Amino acid replacements in a minibinder against a Rhodanobacter antitoxin

The target is a Rhodanobacter antitoxin Xre/MbcA/ParS-like toxin-binding domain-containing protein, possibly just one domain of it: MRLQARKMKGGIKSKNSAVRKMVVKTVTRRILKPLRHVEALEAVRSGLLPQELNILIERGYARAELVRLVGPRSTIERKLSGSIRLDLQESDRLARLSRIIAKAEAVFGNAEKARHWMERPSSRLPRGESPLSLLDTDGGTQVVTERLLQIEHGIFA

The starting design is a 65-residue minibinder: SEKIEIIRSFGRFLEKAVDKGVPESAIIPQIRFFLYVNPSLTPEEYEAAREMIERVLEKLLDRAQ

Folding the sequences together gives this model.
Amino acid sequence: MRLQARKMKGGIKSKNSAVRKMVVKTVTRRILKPLRHVEALEAVRSGLLPQELNILIERGYARAELVRLVGPRSTIERKLSGSIRLDLQESDRLARLSRIIAKAEAVFGNAEKARHWMERPSSRLPRGESPLSLLDTDGGTQVVTERLLQIEHGIFA
Amino acid sequence: SEKIEIIRSFGRFLEKAVDKGVPESAIIPQIRFFLYVNPSLTPEEYEAAREMIERVLEKLLDRAQ
Repeated sequence: MRLQARKMKGGIKSKNSAVRKMVVKTVTRRILKPLRHVEALEAVRSGLLPQELNILIERGYARAELVRLVGPRSTIERKLSGSIRLDLQESDRLARLSRIIAKAEAVFGNAEKARHWMERPSSRLPRGESPLSLLDTDGGTQVVTERLLQIEHGIFA
Repeated sequence: SEKIEIIRSFGRFLEKAVDKGVPESAIIPQIRFFLYVNPSLTPEEYEAAREMIERVLEKLLDRAQ
């Protein structure tokens, strides 16, 4: 079922604002239903829009680093400019980045504190890198995830 | 209030994507992914999300005209 296809049969193309409002409210309710992990994976497989990066840029994360973490700079910048779907690998990397930042926000209780921690170099991390810079590999992501769990549970290594 | 502004900014970016011709088949999964990553909305944040989704859907319908 497509919003446009179902809603374009007869009543939705009409100027009847009551029918249009009812359709919009119905589809909005469906979108707001809780999403399972399997359904989130299907969203990534369909290709994420780069707009998730724009949100993080507005939160103050360094644009160049966010782009580097997702894919080749010229490719990602072009897709940002044109609102072009990311490919599967780029989408998976963006989803990984988004999940870790969301976890950090939950652990610190504040998006600004999470960003500060994510961008700050730390001697407690490999080669003194920042948590954000380590998200370029699965291994680095695991290290950051384990550190966040330690902080959440009051363990400071 | 901070999460509300994030939700509104996300909506503005999606509206621009609709203006550039991005298909509904990309827009709706993107909204659902955003909600998945932000699962514990206060009632005020939930209302902001509902309003954002409605505006994006209205824009999609307008484009189809």

The binder meets the target with three helices. Its first helix lies along target residues Q51 to R59. Its second reaches the target's I31 to L49, a largely nonpolar stretch, and its third runs beside the target's L3 and R20 to L32. All structures and binding outcomes here are predictions from a model, and none has been measured in an assay.

Every replacement is made in the binder. Each mutant is built from, and compared with, the working design, meaning the best one up to that point.

1. What does F10I do in the first helix? The predicted effect is negative, and F10 stays. Isoleucine rests against target I55 just as phenylalanine does, but the binder's nearby F13 loses touch with target N54, I55 and E58. New contacts from binder F33 to target E52 and S98 do not make up the difference. The smaller, branched side chain may change how this helix sits on the target.

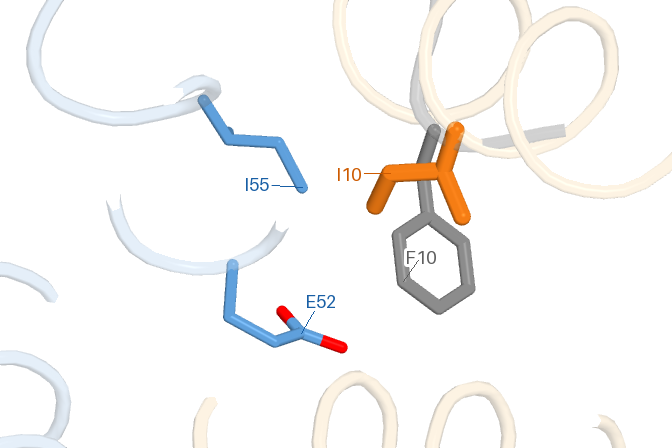
F10I beside target E52 and I55, with the old side chain in gray, the new one in orange and target residues in blue. Dashes in these pictures mark polar contacts in a single prediction; some don't hold up in repeat predictions, and the text doesn't count them.

2. How does the charge reversal K16E fare, farther along that helix? Computed binding goes up, and this mutant becomes the working design. Neither lysine nor glutamate makes a lasting contact with the target, so direct contacts cannot explain the gain. A more negative binder might suit a target rich in arginine and lysine, but that is conjecture.

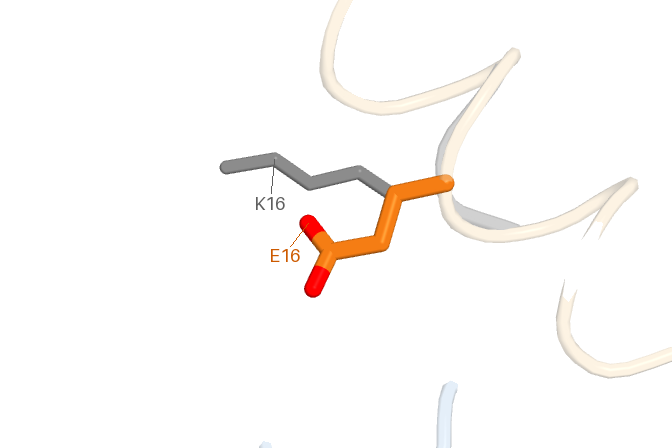
The K16E replacement, with no target residue near enough to be drawn.

3. What follows from Q30S in the second helix? It brings a predicted gain and is carried forward. Glutamine lies against target L48 and L49 and hydrogen-bonds to E52 and the L49 backbone. Serine keeps only the L49 interactions, and binder R32 gives up its bonds to target R30 and E39. Meanwhile, binder I6 reaches target I55, and F10 reaches target Q51 and E52. A shorter side chain may let the first helix settle closer.

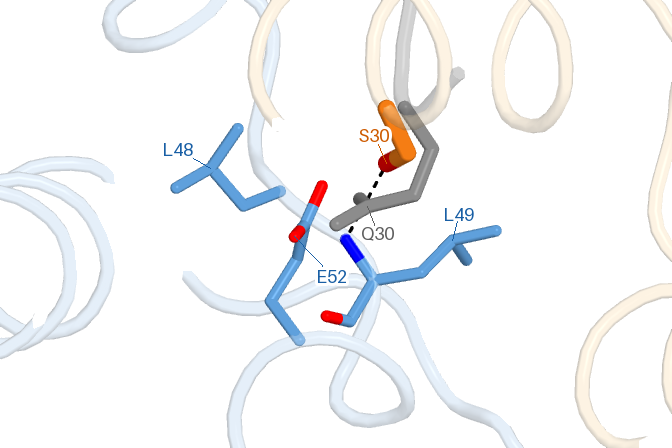
Q30S with target L48, L49 and E52.

4. Does exchanging one positive residue for another, R32K, matter? The prediction is essentially unchanged, so R32 remains. Arginine in the working design leans on target L35, while lysine touches both L35 and I31. Either can presumably lay the hydrocarbon part of its side chain along this nonpolar surface.

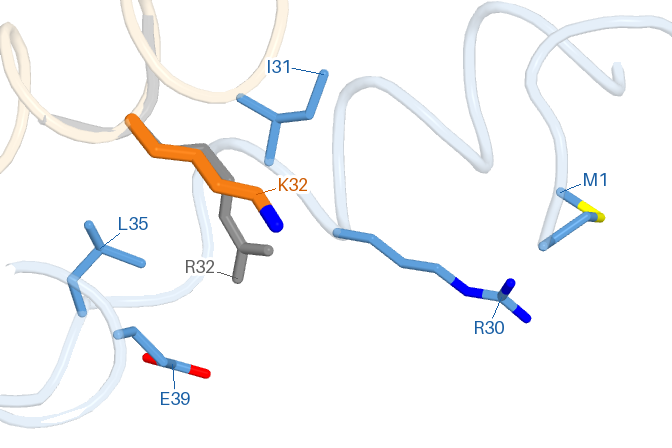
R32K among target M1, R30, I31, L35 and E39.

5. What is the effect of L61A, near the end of the third helix? The mutant is inferior by the score and is set aside. Leucine spans target L3 and R20, whereas alanine reaches only R20. The binder's E24 and L60 also come away from target L3. A methyl group is probably too small to fill the space that leucine occupies here.

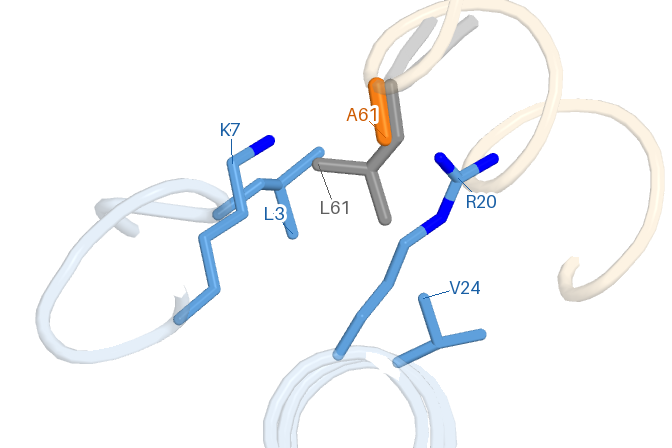
L61A with target L3, K7, R20 and V24.

6. How does F13V+F34R compare? Computed binding goes down sharply, and the pair is dropped. F13 covers target Q51, N54 and I55, but valine retains only Q51. At position 34, a ring against target I55 gives way to an arginine that forms a salt bridge with target E52 but lies near the like charge of R59. Binder I6 also leaves I55. Stripping nonpolar cover from I55 is a plausible cause, though the two replacements cannot be judged separately.

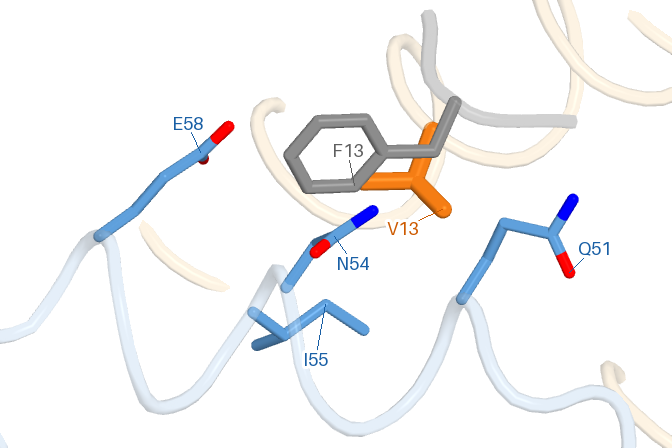
F13V with target Q51, N54, I55 and E58.

7. What happens with E2R+A26T? The model rates this mutant less likely to bind, and neither replacement is kept. E2 only grazes target A111, while arginine hydrogen-bonds to the backbone of target E58 and pairs with E112. Threonine keeps alanine's contacts with target L49 and R85 and adds a hydrogen bond to R85. Binder L14 does lose target Q51, but the contacts offer no clear explanation. Extra polar bonds need not help, since the groups involved must give up bonds to water.

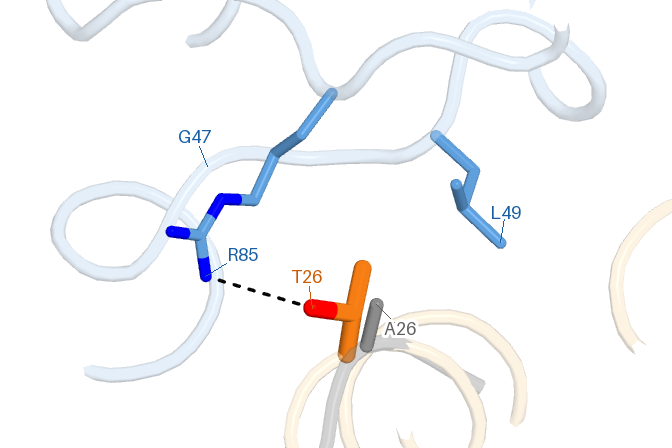
A26T with target G47, L49 and R85.

8. What comes of introducing tryptophans with F13W+V37W? The predicted effect is about neutral, and the working design stands. W13 covers target Q51, N54 and I55 as phenylalanine does, and extends to E58. V37 touches target S98, and W37 adds R99 and A102. There seems to be room for both large rings, but together they bring no net benefit.

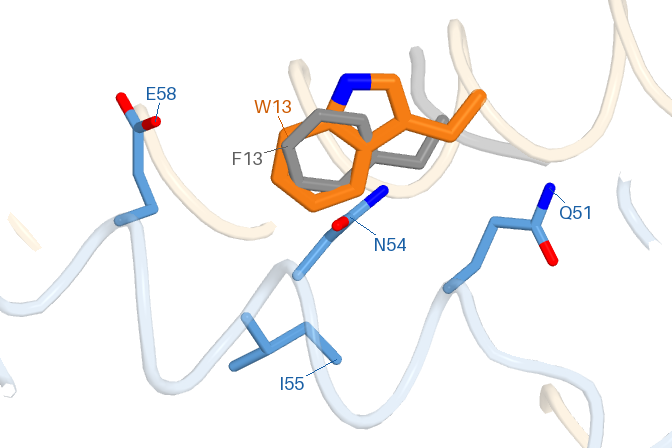
F13W with target Q51, N54, I55 and E58.

9. How is V22L+I31L received, with both positions staying aliphatic? The result is a large predicted loss, so the pair is discarded. Loop residue 22 touches target L49 and S83 before and after, and binder residue 31 still meets the target's own I31. The contacts therefore leave the loss unexplained. Leucine branches farther from the backbone than valine or isoleucine, which could disturb the fit or the binder's fold at either position.

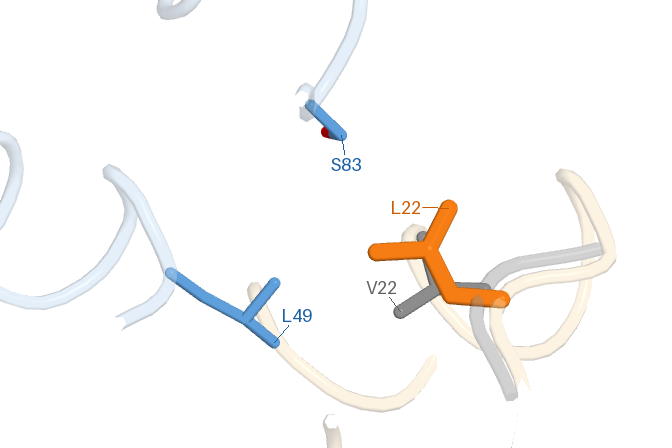
V22L beside target L49 and S83.

10. What does F13K do in putting a charge where a ring was? Computed binding holds about level, and F13 is retained. Lysine gives up phenylalanine's contacts with target Q51 and I55, stays against N54 and forms a salt bridge with target E58. Binder I6 slips off target I55, and L60 off target L3. The new charge pair may offset the lost packing, so position 13 need not be aromatic.

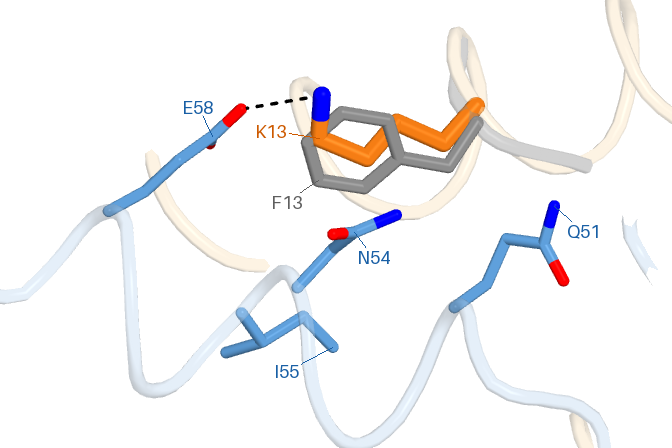
F13K with target Q51, N54, I55 and E58.

11. What about E24R, at the start of the second helix? By the score it is roughly equal to the working design, which stays as it is. Glutamate rests on target L3, while arginine finds no consistent partner. Binder L60 and L61 also lose L3. These contacts thus look dispensable, which suggests that the L61A loss involves more than parting from L3.

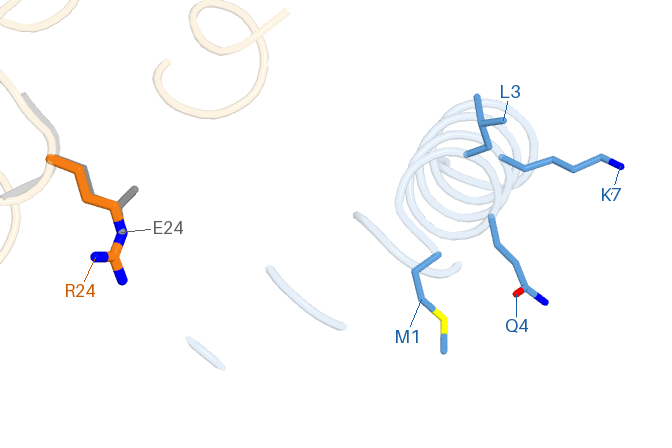
E24R near target M1, L3, Q4 and K7.

12. And what does proline do at the same position, in E24P? There is no clear predicted gain or loss, and E24 stays. Like arginine, proline has no stable target contact, and binder L60 and L61 again separate from target L3. Binder F13 picks up target E58. Proline is often tolerated in the first turn of a helix, which may be why it costs nothing evident.

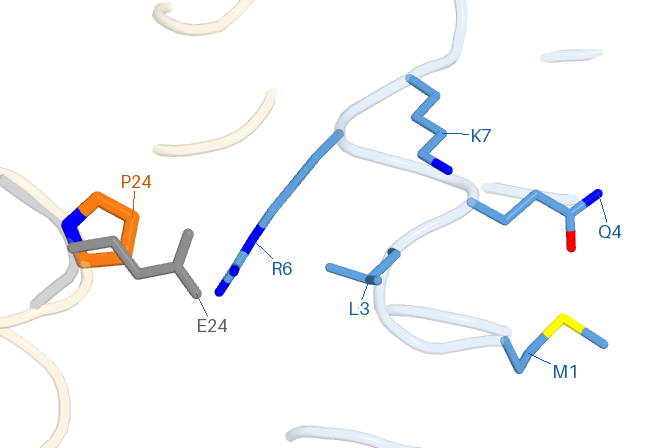
E24P near target M1, L3, Q4, R6 and K7.

13. How does S30I+V37W perform? The predicted effect is strongly negative, and the mutant is rejected. Serine sits against target L49 and hydrogen-bonds to its backbone, whereas isoleucine lies against Q51 and E52 instead. Residue 37 shifts from target S98 to A95 and R99, and binder I6, S9 and F10 lose contacts with the target's Q51 to E58 stretch. Since V37W is tolerated alongside F13W, suspicion falls on the bulky, nonpolar I30, although it is not tested alone.

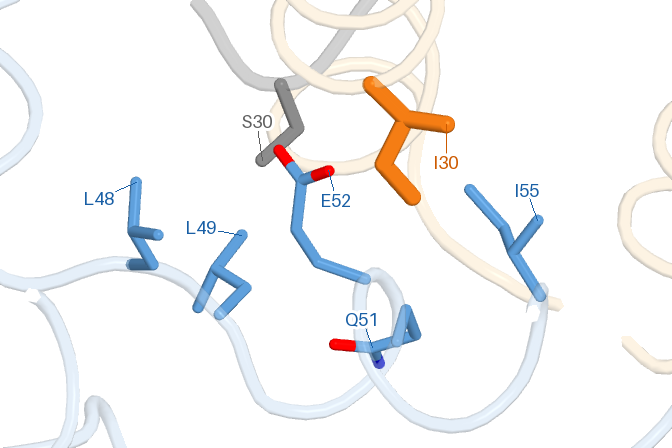
S30I with target L48, L49, Q51, E52 and I55.

14. What is the outcome of E58I in the binder's third helix? The mutant is about as likely to bind, by the model, and is not adopted. Glutamate has a salt bridge and a backbone hydrogen bond with target R20, and also touches target V24. Isoleucine keeps only V24. The charge pair appears expendable, perhaps because binder D62 can also pair with R20.

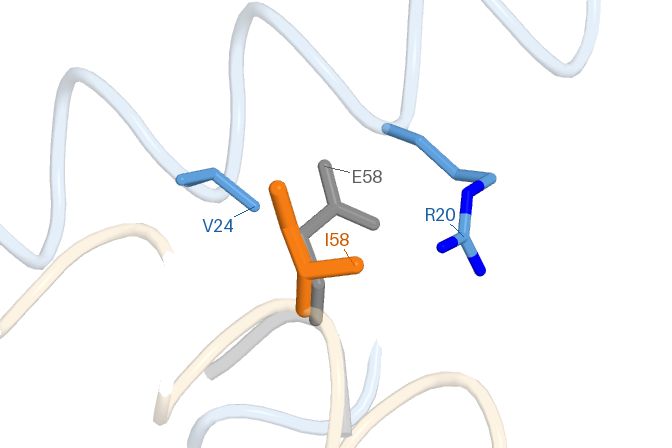
Binder E58I with target R20 and V24.

15. What does P29S+F33Y do in the middle of the second helix? This mutant is superior by the score and becomes the working design. Proline presses on target A43, which serine only brushes. Tyrosine keeps phenylalanine's contacts with target V44 and L48 and trades A95 for A40. Binder S30 moves its hydrogen bond from the target's L49 backbone to E52, and F13 gains target E58. Removing proline may relax the helix, or tyrosine may fit better, but the credit belongs to the pair.

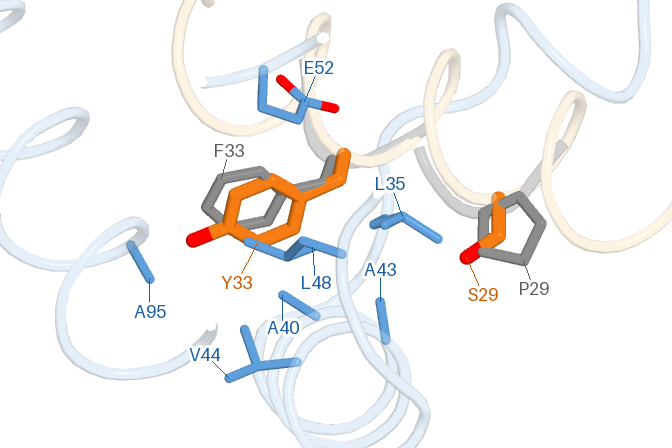
F33Y and P29S with target L35, A40, A43, V44, L48, E52 and A95.

16. What results from Y36I, about a turn farther on? Computed binding drops steeply, and Y36 is kept. Tyrosine lies against target L35, H37 and A40 and hydrogen-bonds to H37. Isoleucine holds L35 and A40 but loses H37 entirely. Binder Y33 also moves off target V44, and R32 swaps a hydrogen bond to the target's K33 backbone for a salt bridge with E39. Tyrosine's reach and polar tip probably help to position this helix.

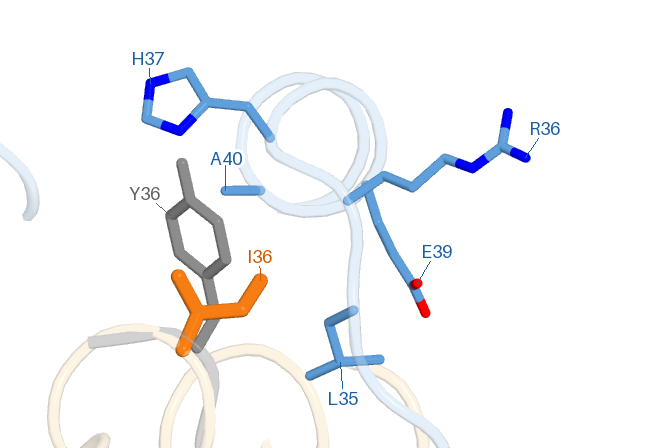
Y36I with target L35, R36, H37, E39 and A40.

17. How does Y33A+Q65R turn out? It is far less likely to bind, by the model, and both replacements are dropped. Y33 fills the space by target A40, V44 and L48, while alanine merely skims A43, L48 and E52. At the binder's end, glutamine touches target K13, whereas arginine comes near the like charge of target R20. Binder F10 and L14 lose target Q51 as well. The missing ring is a likely cause, but charge repulsion may contribute.

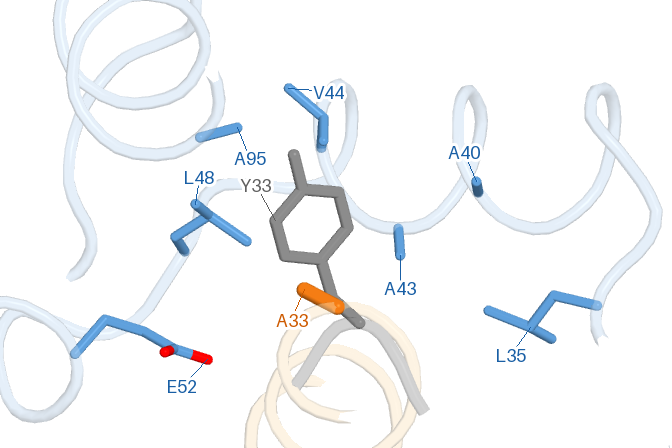
Y33A with target L35, A40, A43, V44, L48, E52 and A95.

18. Does A64Q, near the end of the chain, make a difference? The predicted effect is negligible, so A64 remains. Alanine has only a glancing contact with target K7, and the longer glutamine reaches target Q4. A contact at this probably exposed edge seems to add little.

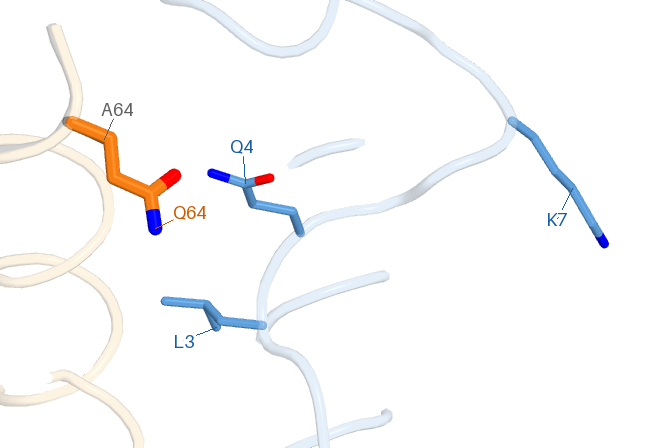
A64Q with target L3, Q4 and K7.

19. What does F13V+R50L do? The mutant is markedly inferior by the score and is not kept. F13 spans target Q51, N54, I55 and E58, but valine touches only I55, and binder I6, S9 and F10 lose contacts along the same target helix. Leucine at 50 meets target L32 just as arginine does. Both mutants containing F13V suffer large predicted losses, hinting that valine is too short or too poor a helix former here, though neither isolates it.

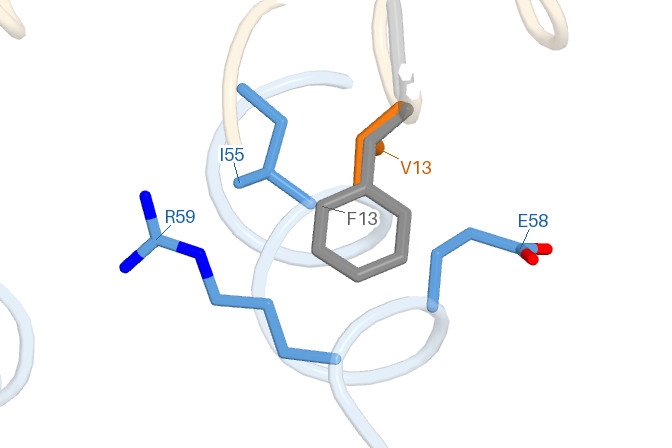
F13V with target I55, E58 and R59, shown with the old binder laid onto the new pose.

The best design overall is the working design from mutant 15, carrying K16E+P29S+Q30S+F33Y. It is far superior to the start in predicted binding, and the model is confident of its interface. Its sequence is: SEKIEIIRSFGRFLEEAVDKGVPESAIISSIRYFLYVNPSLTPEEYEAAREMIERVLEKLLDRAQ

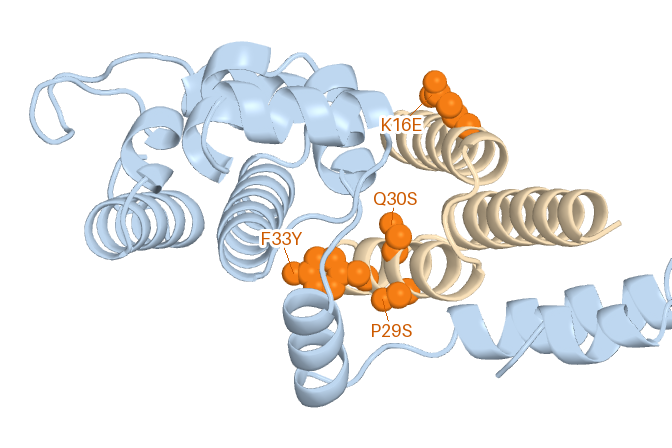
The final complex, with the target in pale blue, the binder in pale orange and side chains that differ from the start as orange spheres.

For this target, the predictions favor aromatic residues on the binder's second helix: a ring at 33 against target A40, V44 and L48, and tyrosine at 36 to reach target H37. Small, polar serine is preferred at 30, beside target L49 and E52, and serine at 29 is favored together with Y33. In the first helix, they favor phenylalanine at 10 near target I55, which F34 also covers, and glutamate at 16 despite its lack of contact. Position 13 accepts long or large side chains along target Q51 to E58. In the third helix, leucine is preferred to alanine at 61. Binder L35, I53 and L57 lie on the nonpolar surface around target I31, but their importance is untested.

Positions 24, 32, 58 and 64 tolerate the replacements tried, with no predicted gain. The predictions argue against F10I, Y36I and L61A and, on the evidence of paired replacements only, against valine at 13, isoleucine at 30, alanine at 33, arginine near target R20 or R59, and the combinations V22L+I31L and E2R+A26T. Overall, they favor well-fitted packing at the center of the site over extra polar contacts at its edges.